# Swapping side chains in an antibody against an anti-sigma factor antagonist

The target was an anti-sigma factor antagonist from Spirochaetota.

Target sequence: MKYVLEEGKGSVTIKIEEELLNTQNSEELKTILNELYIKGNRQIEMDLSRVKATNSSGIGKILFFYKKLSEEGGSLKIKAISKDLKETFKLLRLDKLFNL

Starting antibody Fv (heavy chain HC and light chain LC, each numbered sequentially): VH: DVQLQESGPSLVKPSQTLSLTCSVTGDSISIHAWSWIRKFPGNRLEYMGFVSSNGRIFYNPSLKSRISITRDTSKNQYYLDLNSVTTEDTATYYCANFSGTYWGQGTLVTVSA VL: DIVLTQSPATLSVTPGNSVSLSCRASQSIDFMLHWYQQKSHESPRLLIKYVSSLLSGIPSRFSGSGSGTDFTLSINSVETEDFGMYFCQQRETYPLTFGGGTKLEIK

Predicted complex (target, then binder):
Amino acid sequence: MKYVLEEGKGSVTIKIEEELLNTQNSEELKTILNELYIKGNRQIEMDLSRVKATNSSGIGKILFFYKKLSEEGGSLKIKAISKDLKETFKLLRLDKLFNL
Amino acid sequence: DVQLQESGPSLVKPSQTLSLTCSVTGDSISIHAWSWIRKFPGNRLEYMGFVSSNGRIFYNPSLKSRISITRDTSKNQYYLDLNSVTTEDTATYYCANFSGTYWGQGTLVTVSA
Amino acid sequence: DIVLTQSPATLSVTPGNSVSLSCRASQSIDFMLHWYQQKSHESPRLLIKYVSSLLSGIPSRFSGSGSGTDFTLSINSVETEDFGMYFCQQRETYPLTFGGGTKLEIK
């Protein structure tokens, strides 16, 4: 999976450089996010502006980490999102969860 | 190639501080995360803690009152201090990168009167 | 902390036979499990990342499987250089923890 990490003060941003989050690269996304988490990152931001579509696996991994970080006083935020993906989140009623 | 080497005393008295140095060559310690791990007699491994690339430090909660991990990026070294040791701290101590792909050779530290 | 229980504690095998080593987690760790080998007087060697991904230079006779709480390291046609200790490690949550190990020894 293509991605870029940008470290800021107190947060890390992962920019997904894929147009599709499928089952395979969603497993890779879990690995990357979990490695950031075990390194102590608790404020994680996602840039999904290049992502056009995803499936239940991709949504599931994002929601899993949203809950995991929230339970520990951290956050998973969506810094940017494509129009197509934003409509998918709206249909799934996830837009309010991520303040989209 | 990345190489790690532990150095420090092999014998420490109870109640003293165990201090070890990990020297890293072949890469800069400022761009990766680096760990201390120990193996007790009887082959039990314990993850002690690590220093992240941005200098944040994380300790195993079981050691949190006794452990200190620091680094010196100018020397490309990172350090372990373990306070108030007992004979139960006798172990082989390893430095390793966070992913576990590079390990030092290990140094046996005995805590004995 | 997540407890990893490895079984058996000792496994005796004649070279050329195949073996399976078990690692069980106290709670789900999905696929966040590594396998290490440690021979006498050596440092741990990472064999397998994330259940099934062999590191470069690891012989193909090693393989891993499992998910959730039950994991297996398999060695097809054990060779004499394979004898030693094997540890699983979880990377699902901090602190990172290791299993108690399985000693693979000659029968």

All structures and outcomes here are computed predictions, untested at the bench.

## Variant 1: HC F50Y, N54G and R56T

In CDR-H2, HC F50 lay against the target's K39, while HC N54 and HC R56 grazed E7 and G40, respectively (residues without HC or LC are the target's). Computed binding was essentially unchanged, so the starting design remained the baseline. The tyrosine kept K39 and added a hydrogen bond to the I38 backbone, while the two smaller residues made no lasting contact.

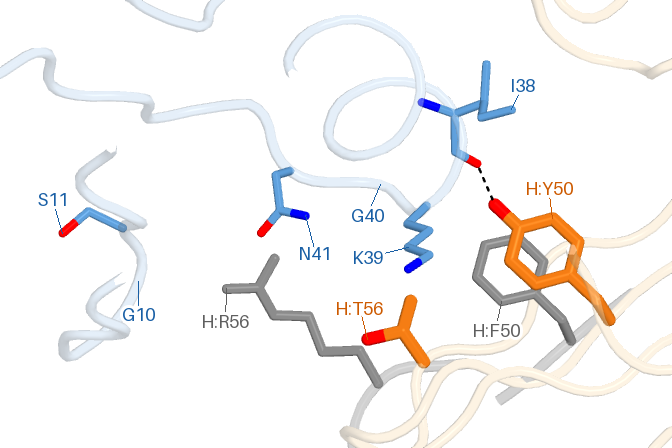
HC F50Y and HC R56T near I38, K39 and G40, with old side chains in gray, new ones in orange and target residues in blue. Dashes in these pictures mark polar contacts in a single prediction; a bond that most other predictions lack is treated as absent in the text.

## Variant 2: HC N54H and LC D30N

HC N54 brushed E7, and LC D30, in CDR-L1, formed a salt bridge with K30. This variant was a far poorer predicted binder and could not be placed reliably on the target. Losing the negative charge opposite K30 may have hurt, though the histidine could also be responsible.

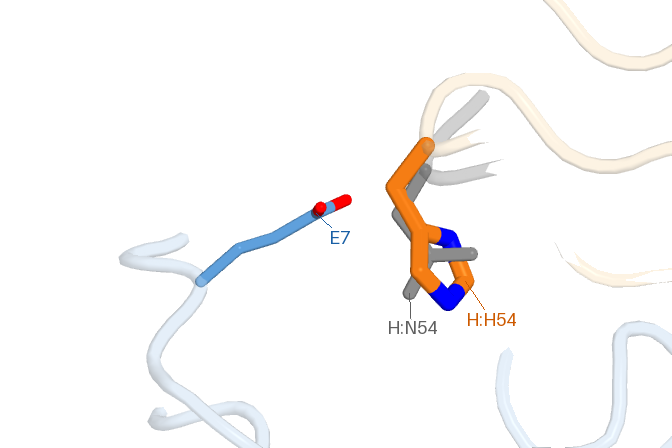
HC N54H beside E7, overlaid on the baseline's pose.

## Variant 3: HC F58W, LC D30Y and F31H

HC F58 rested on K39 and G40, LC D30 paired with K30, and LC F31 touched E27 and K30. Computed binding fell sharply, leaving the pose uncertain. The salt bridge partner was again removed, but two ring replacements obscured its role.

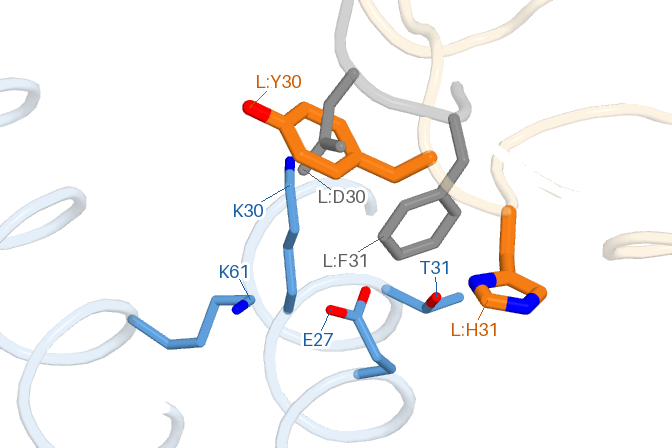
LC F31H and LC D30Y near E27, K30 and T31.

## Variant 4: HC F50Y, LC D30Y and R91Y

HC F50 contacted K39 and LC D30 contacted K30. In CDR-L3, LC R91 formed a salt bridge with E35, a backbone hydrogen bond with N34 and a packing contact with I38. The predicted effect was strongly negative, with no dependable pose. Since variant 1 had tolerated HC F50Y, the two lost charges were the likelier culprits.

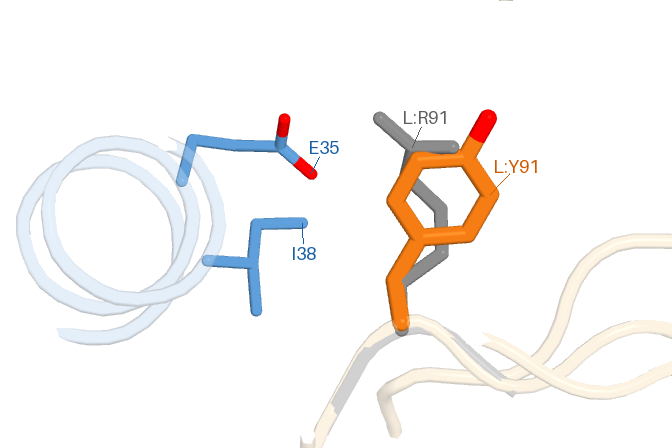
LC R91Y near E35 and I38, overlaid on the baseline's pose.

## Variant 5: HC N54S, I57T and LC E92D

HC N54 skimmed E7, and HC I57 had no regular contact. LC E92 formed salt bridges with K30 and K68 and backbone hydrogen bonds with N34 and K68. The swaps were predicted to impair binding severely, and no clear pose emerged. Aspartate keeps the charge but may have been too short to reach both lysines.

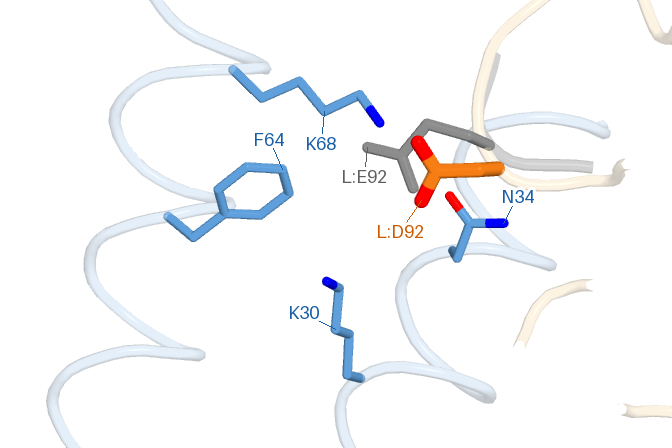
LC E92D among K30, N34, F64 and K68.

## Variant 6: HC F58T, LC D30E and E92R

HC F58 covered K39 and G40, while LC D30 and LC E92 both paired with K30, the latter also with K68. The result was a much poorer predicted binder with an unresolved pose. An arginine facing two lysines might be repelled, though the lost ring and lengthened acid could also have mattered.

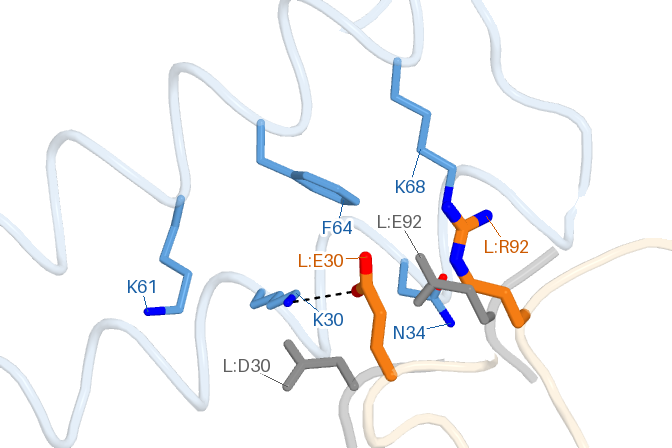
LC E92R and LC D30E near K30, N34 and K68.

## Variant 7: HC S53F

HC S53, in CDR-H2, only just reached E7. This single swap sent computed binding steeply down and left no trustworthy pose. So faint a contact does not explain the loss, but a bulky, nonpolar ring may fit badly beside the glutamate or within the loop.

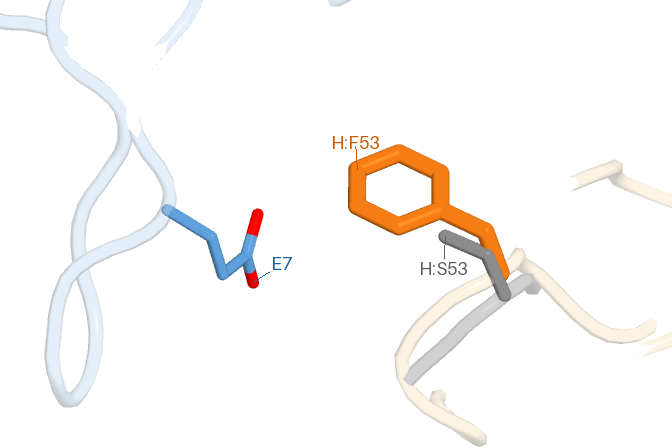
HC S53F next to E7.

## Variant 8: LC R91N

LC R91 engaged N34, E35 and I38 along one target helix. Swapping it alone was predicted to impair binding greatly, and the complex became uncertain. Short, neutral asparagine probably could replace neither the charge that met E35 nor the long stem that lay against I38.

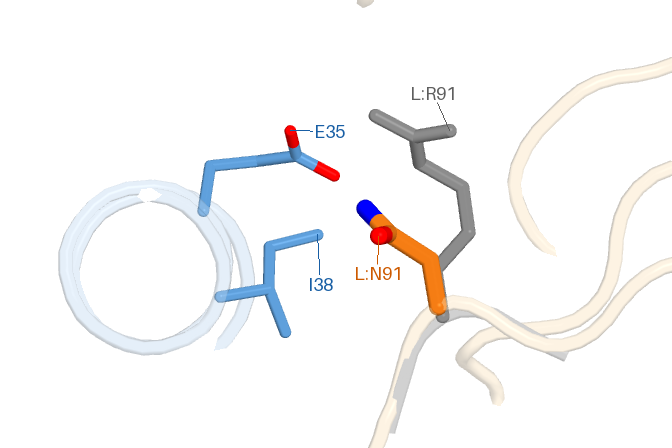
LC R91N near E35 and I38, overlaid on the baseline's pose.

## Variant 9: LC Y94L

LC Y94, in CDR-L3, made only glancing contact with I38. The variant was a better predicted binder and became the baseline. Leucine nestled against I38, suggesting that its branched, nonpolar shape suited the spot better than a long ring. Elsewhere, HC S53 gained a hydrogen bond to E7, while HC F58 lost G40 and LC E92 lost its K68 salt bridge.

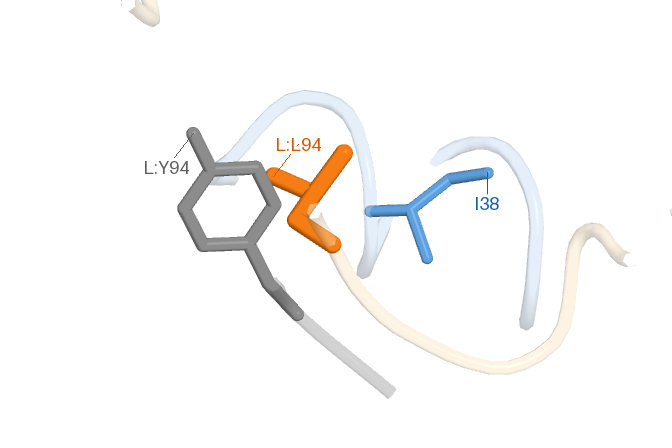
LC Y94L beside I38.

## Variant 10: HC F98Q, LC M32F and E92L

HC F98, in CDR-H3, lay on I38 and K39, and LC M32 on K30, T31 and N34. LC E92 by now only grazed N34, I38 and K68. Computed binding went up, and all three swaps were carried forward.

The glutamine kept K39 and hydrogen-bonded to the I38 backbone, which phenylalanine's side chain cannot do. LC F32 covered the same residues as methionine, and LC L92 made a backbone hydrogen bond with K68. HC F50 also reached I38, and HC N54 bonded to N41. No swap could be credited individually, but the acid at LC 92 was evidently dispensable here.

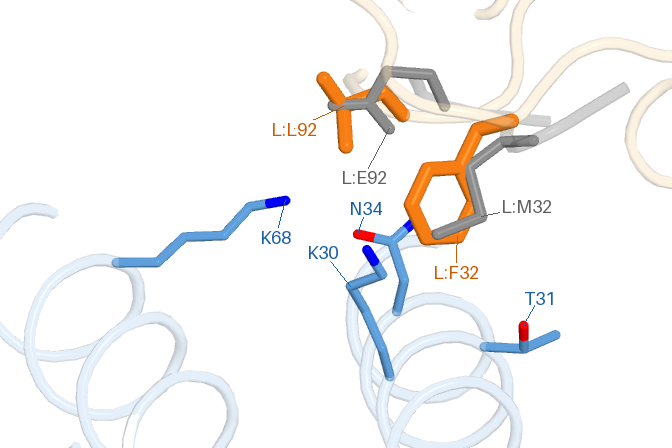
LC M32F and LC E92L near K30, T31, N34 and K68.

## Variant 11: HC N54T and LC F32L

HC N54 hydrogen-bonded to N41, and LC F32 spanned K30, T31 and N34. The predicted effect was negative. Threonine lost the bond, leucine retained only N34, and HC R56 came close to the like-charged R42. These changes apparently outweighed a regained contact between LC F31 and E27.

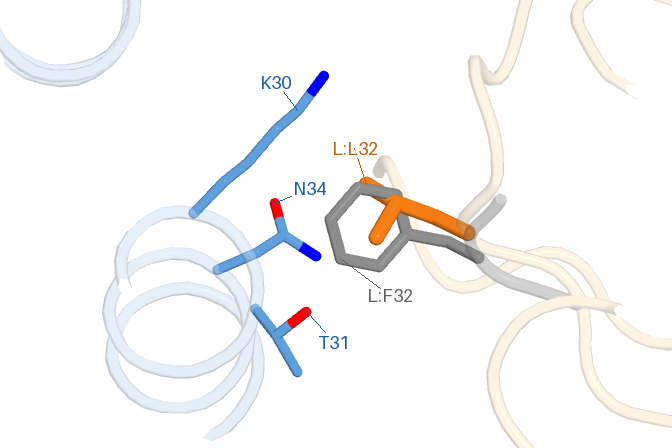
LC F32L against K30, T31 and N34.

## Variant 12: HC N54E, LC R91N and L96F

HC N54 bonded to N41, LC R91 held N34, E35 and I38, and LC L96 leaned on I38. Computed binding dropped heavily, without a credible pose. LC R91N had done that alone in variant 8, so little could be learned about its companions.

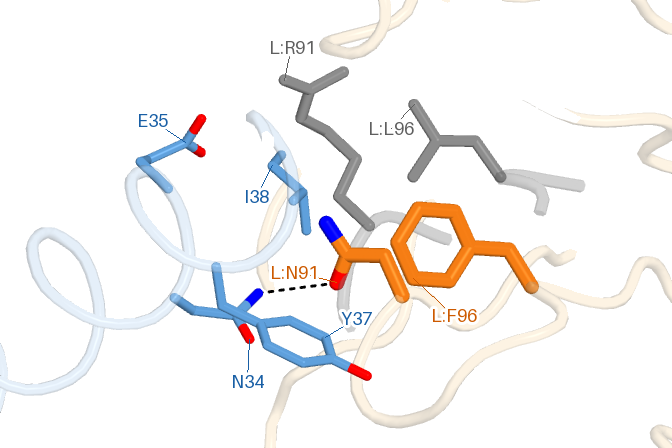
LC R91N and LC L96F near N34, E35, Y37 and I38.

## Variant 13: HC H32N and LC F31K

HC H32, in CDR-H1, had no persistent target contact, while LC F31 touched K30. The pair was predicted to improve binding and joined the baseline. The asparagine hydrogen-bonded to K39, whereas the new lysine made no stable contact. That bond may have helped, as might removing an exposed nonpolar ring.

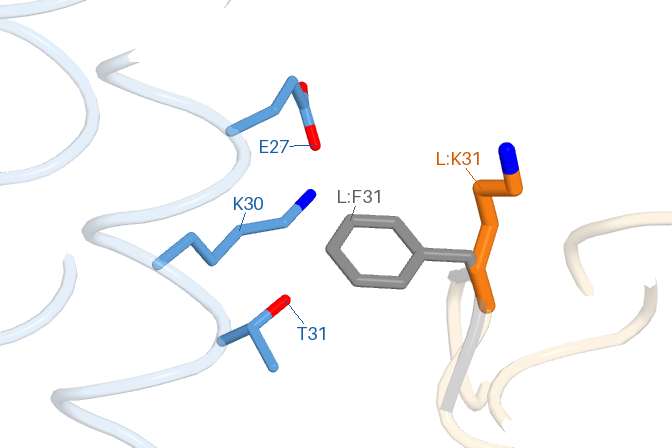
LC F31K near E27, K30 and T31.

## Variant 14: HC R56Y and LC P95R

HC R56 brushed G40 and N41, and LC P95 had no sustained contact. The predicted effect was positive, making this the baseline. Tyrosine settled against G40 and R42, plausibly a better neighbor for R42 than another positive charge. LC R95 did not engage the target, though it may have altered its loop.

Elsewhere, HC A33 reached K39, LC F32 reached F64, and LC Y50 bonded to N34. HC N32 and HC S52 lost their hydrogen bonds to K39, and HC F50 left I38.

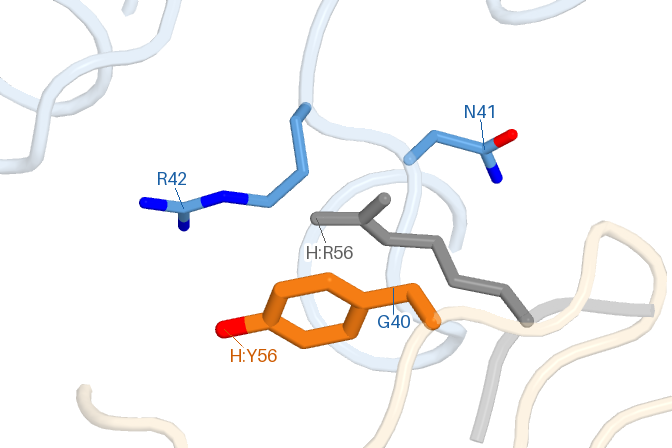
HC R56Y alongside G40, N41 and R42.

## Variant 15: LC F32H and R91K

LC F32 sat against K30, N34 and F64, and LC R91 against N34, E35 and I38. This was a far poorer predicted binder. Histidine bonded to N34 but gave up K30 and F64. Lysine kept N34 and I38 but lost the E35 salt bridge, suggesting that arginine's reach and shape mattered beyond its charge. LC Y50 also lost N34, and LC D30 approached the like-charged E27.

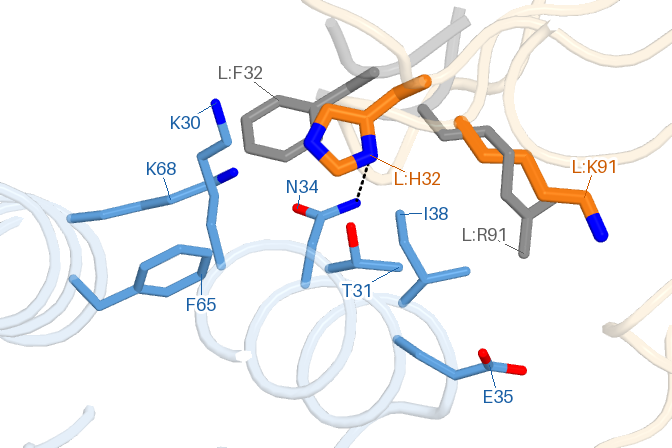
LC F32H and LC R91K near K30, N34, E35 and I38.

## Variant 16: LC Y50H and T93V

LC Y50, in CDR-L2, lay on T31 and N34 and hydrogen-bonded to N34 and E35. LC T93 skimmed Y37 and I38. Computed binding held about level, and the baseline stayed. Histidine kept T31 and the E35 bond, perhaps the essentials here, while valine remained peripheral. LC F32 lost F64 and LC R91 lost I38, with no evident net cost.

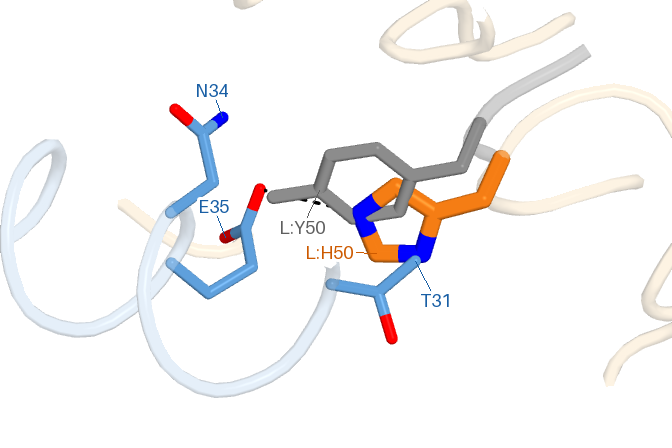
LC Y50H near T31, N34 and E35.

## Variant 17: LC F32Y, R91Y and L94M

LC F32 contacted K30, N34 and F64, LC R91 bridged to E35, and LC L94 rested on Y37 and I38. These swaps were predicted to impair binding badly, and the pose was left in doubt. Losing the arginine was the likeliest cause, consistent with every other swap at LC 91.

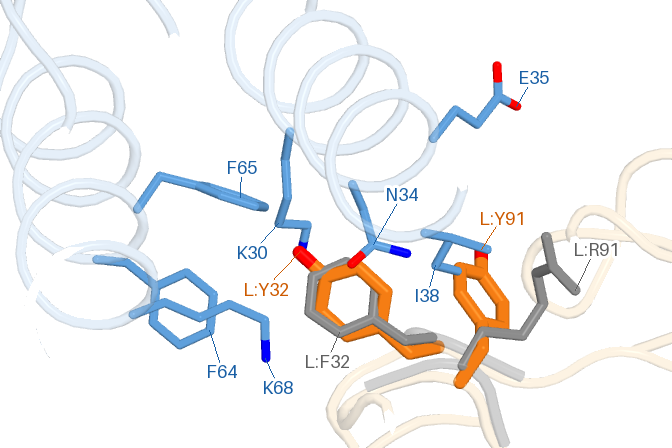
LC F32Y and LC R91Y near K30, N34, E35, I38 and F64.

## Variant 18: HC F50Y, S99T and LC L94V

HC F50 lay against K39 and G40, HC S99 hydrogen-bonded to E35, and LC L94 covered Y37 and I38. Computed binding went far down. Threonine lost E35, and the shorter valine lost Y37. Tyrosine bonded to the I38 backbone while HC Q98 lost that bond, hinting at competition. HC Y56 also left R42, and new CDR-H2 bonds to K39 and N41 apparently could not compensate.

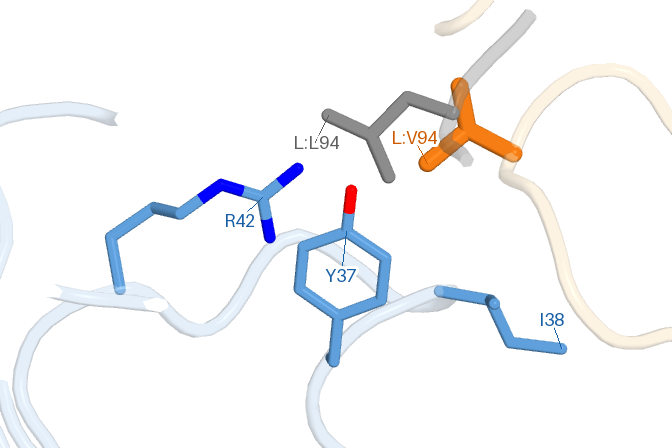
LC L94V near Y37, I38 and R42.

## The final design

Variant 14 was the best overall, a far better predicted binder than the start, with a confidently modelled interface. It carried HC H32N, R56Y and F98Q, plus LC F31K, M32F, E92L, Y94L and P95R.

Final sequence: VH: DVQLQESGPSLVKPSQTLSLTCSVTGDSISINAWSWIRKFPGNRLEYMGFVSSNGYIFYNPSLKSRISITRDTSKNQYYLDLNSVTTEDTATYYCANQSGTYWGQGTLVTVSA VL: DIVLTQSPATLSVTPGNSVSLSCRASQSIDKFLHWYQQKSHESPRLLIKYVSSLLSGIPSRFSGSGSGTDFTLSINSVETEDFGMYFCQQRLTLRLTFGGGTKLEIK

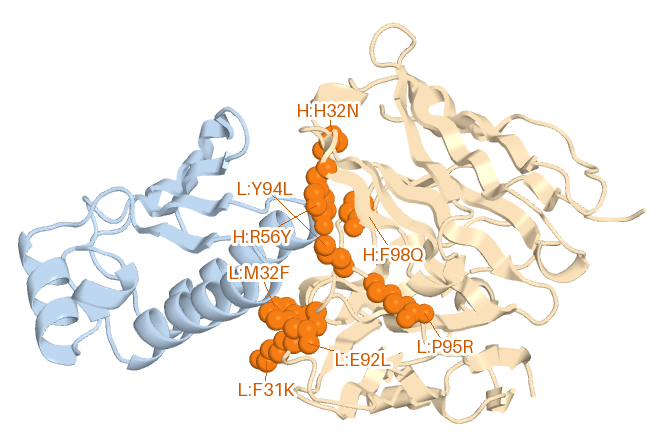
The whole final complex, with the target pale blue, the binder pale orange and side chains that differ from the start as orange spheres.

## What this target wants

The predictions favor a binder centered on the helix running from K30 to K39. The strongest single-swap evidence supports arginine at LC 91, opposite E35, and leucine at LC 94, against I38 and Y37.

Around those, mostly on evidence from combined swaps, they favor an acid at LC 30 for K30 and phenylalanine at LC 32 for K30, N34 and F64. E35 takes hydrogen bonds from serine at HC 99 and tyrosine or histidine at LC 50, and the I38 backbone takes one from glutamine at HC 98. Aromatic rings at HC 50 and HC 56 suit the stretch from K39 to R42. LC 92 can be nonpolar, meeting K68 through a backbone bond.

The predictions argue against replacing LC R91 or putting a bulky ring at HC 53. More tentatively, they disfavor altering LC D30, shrinking LC 32 or LC 94, and placing positive charges opposite K30, K68 or R42.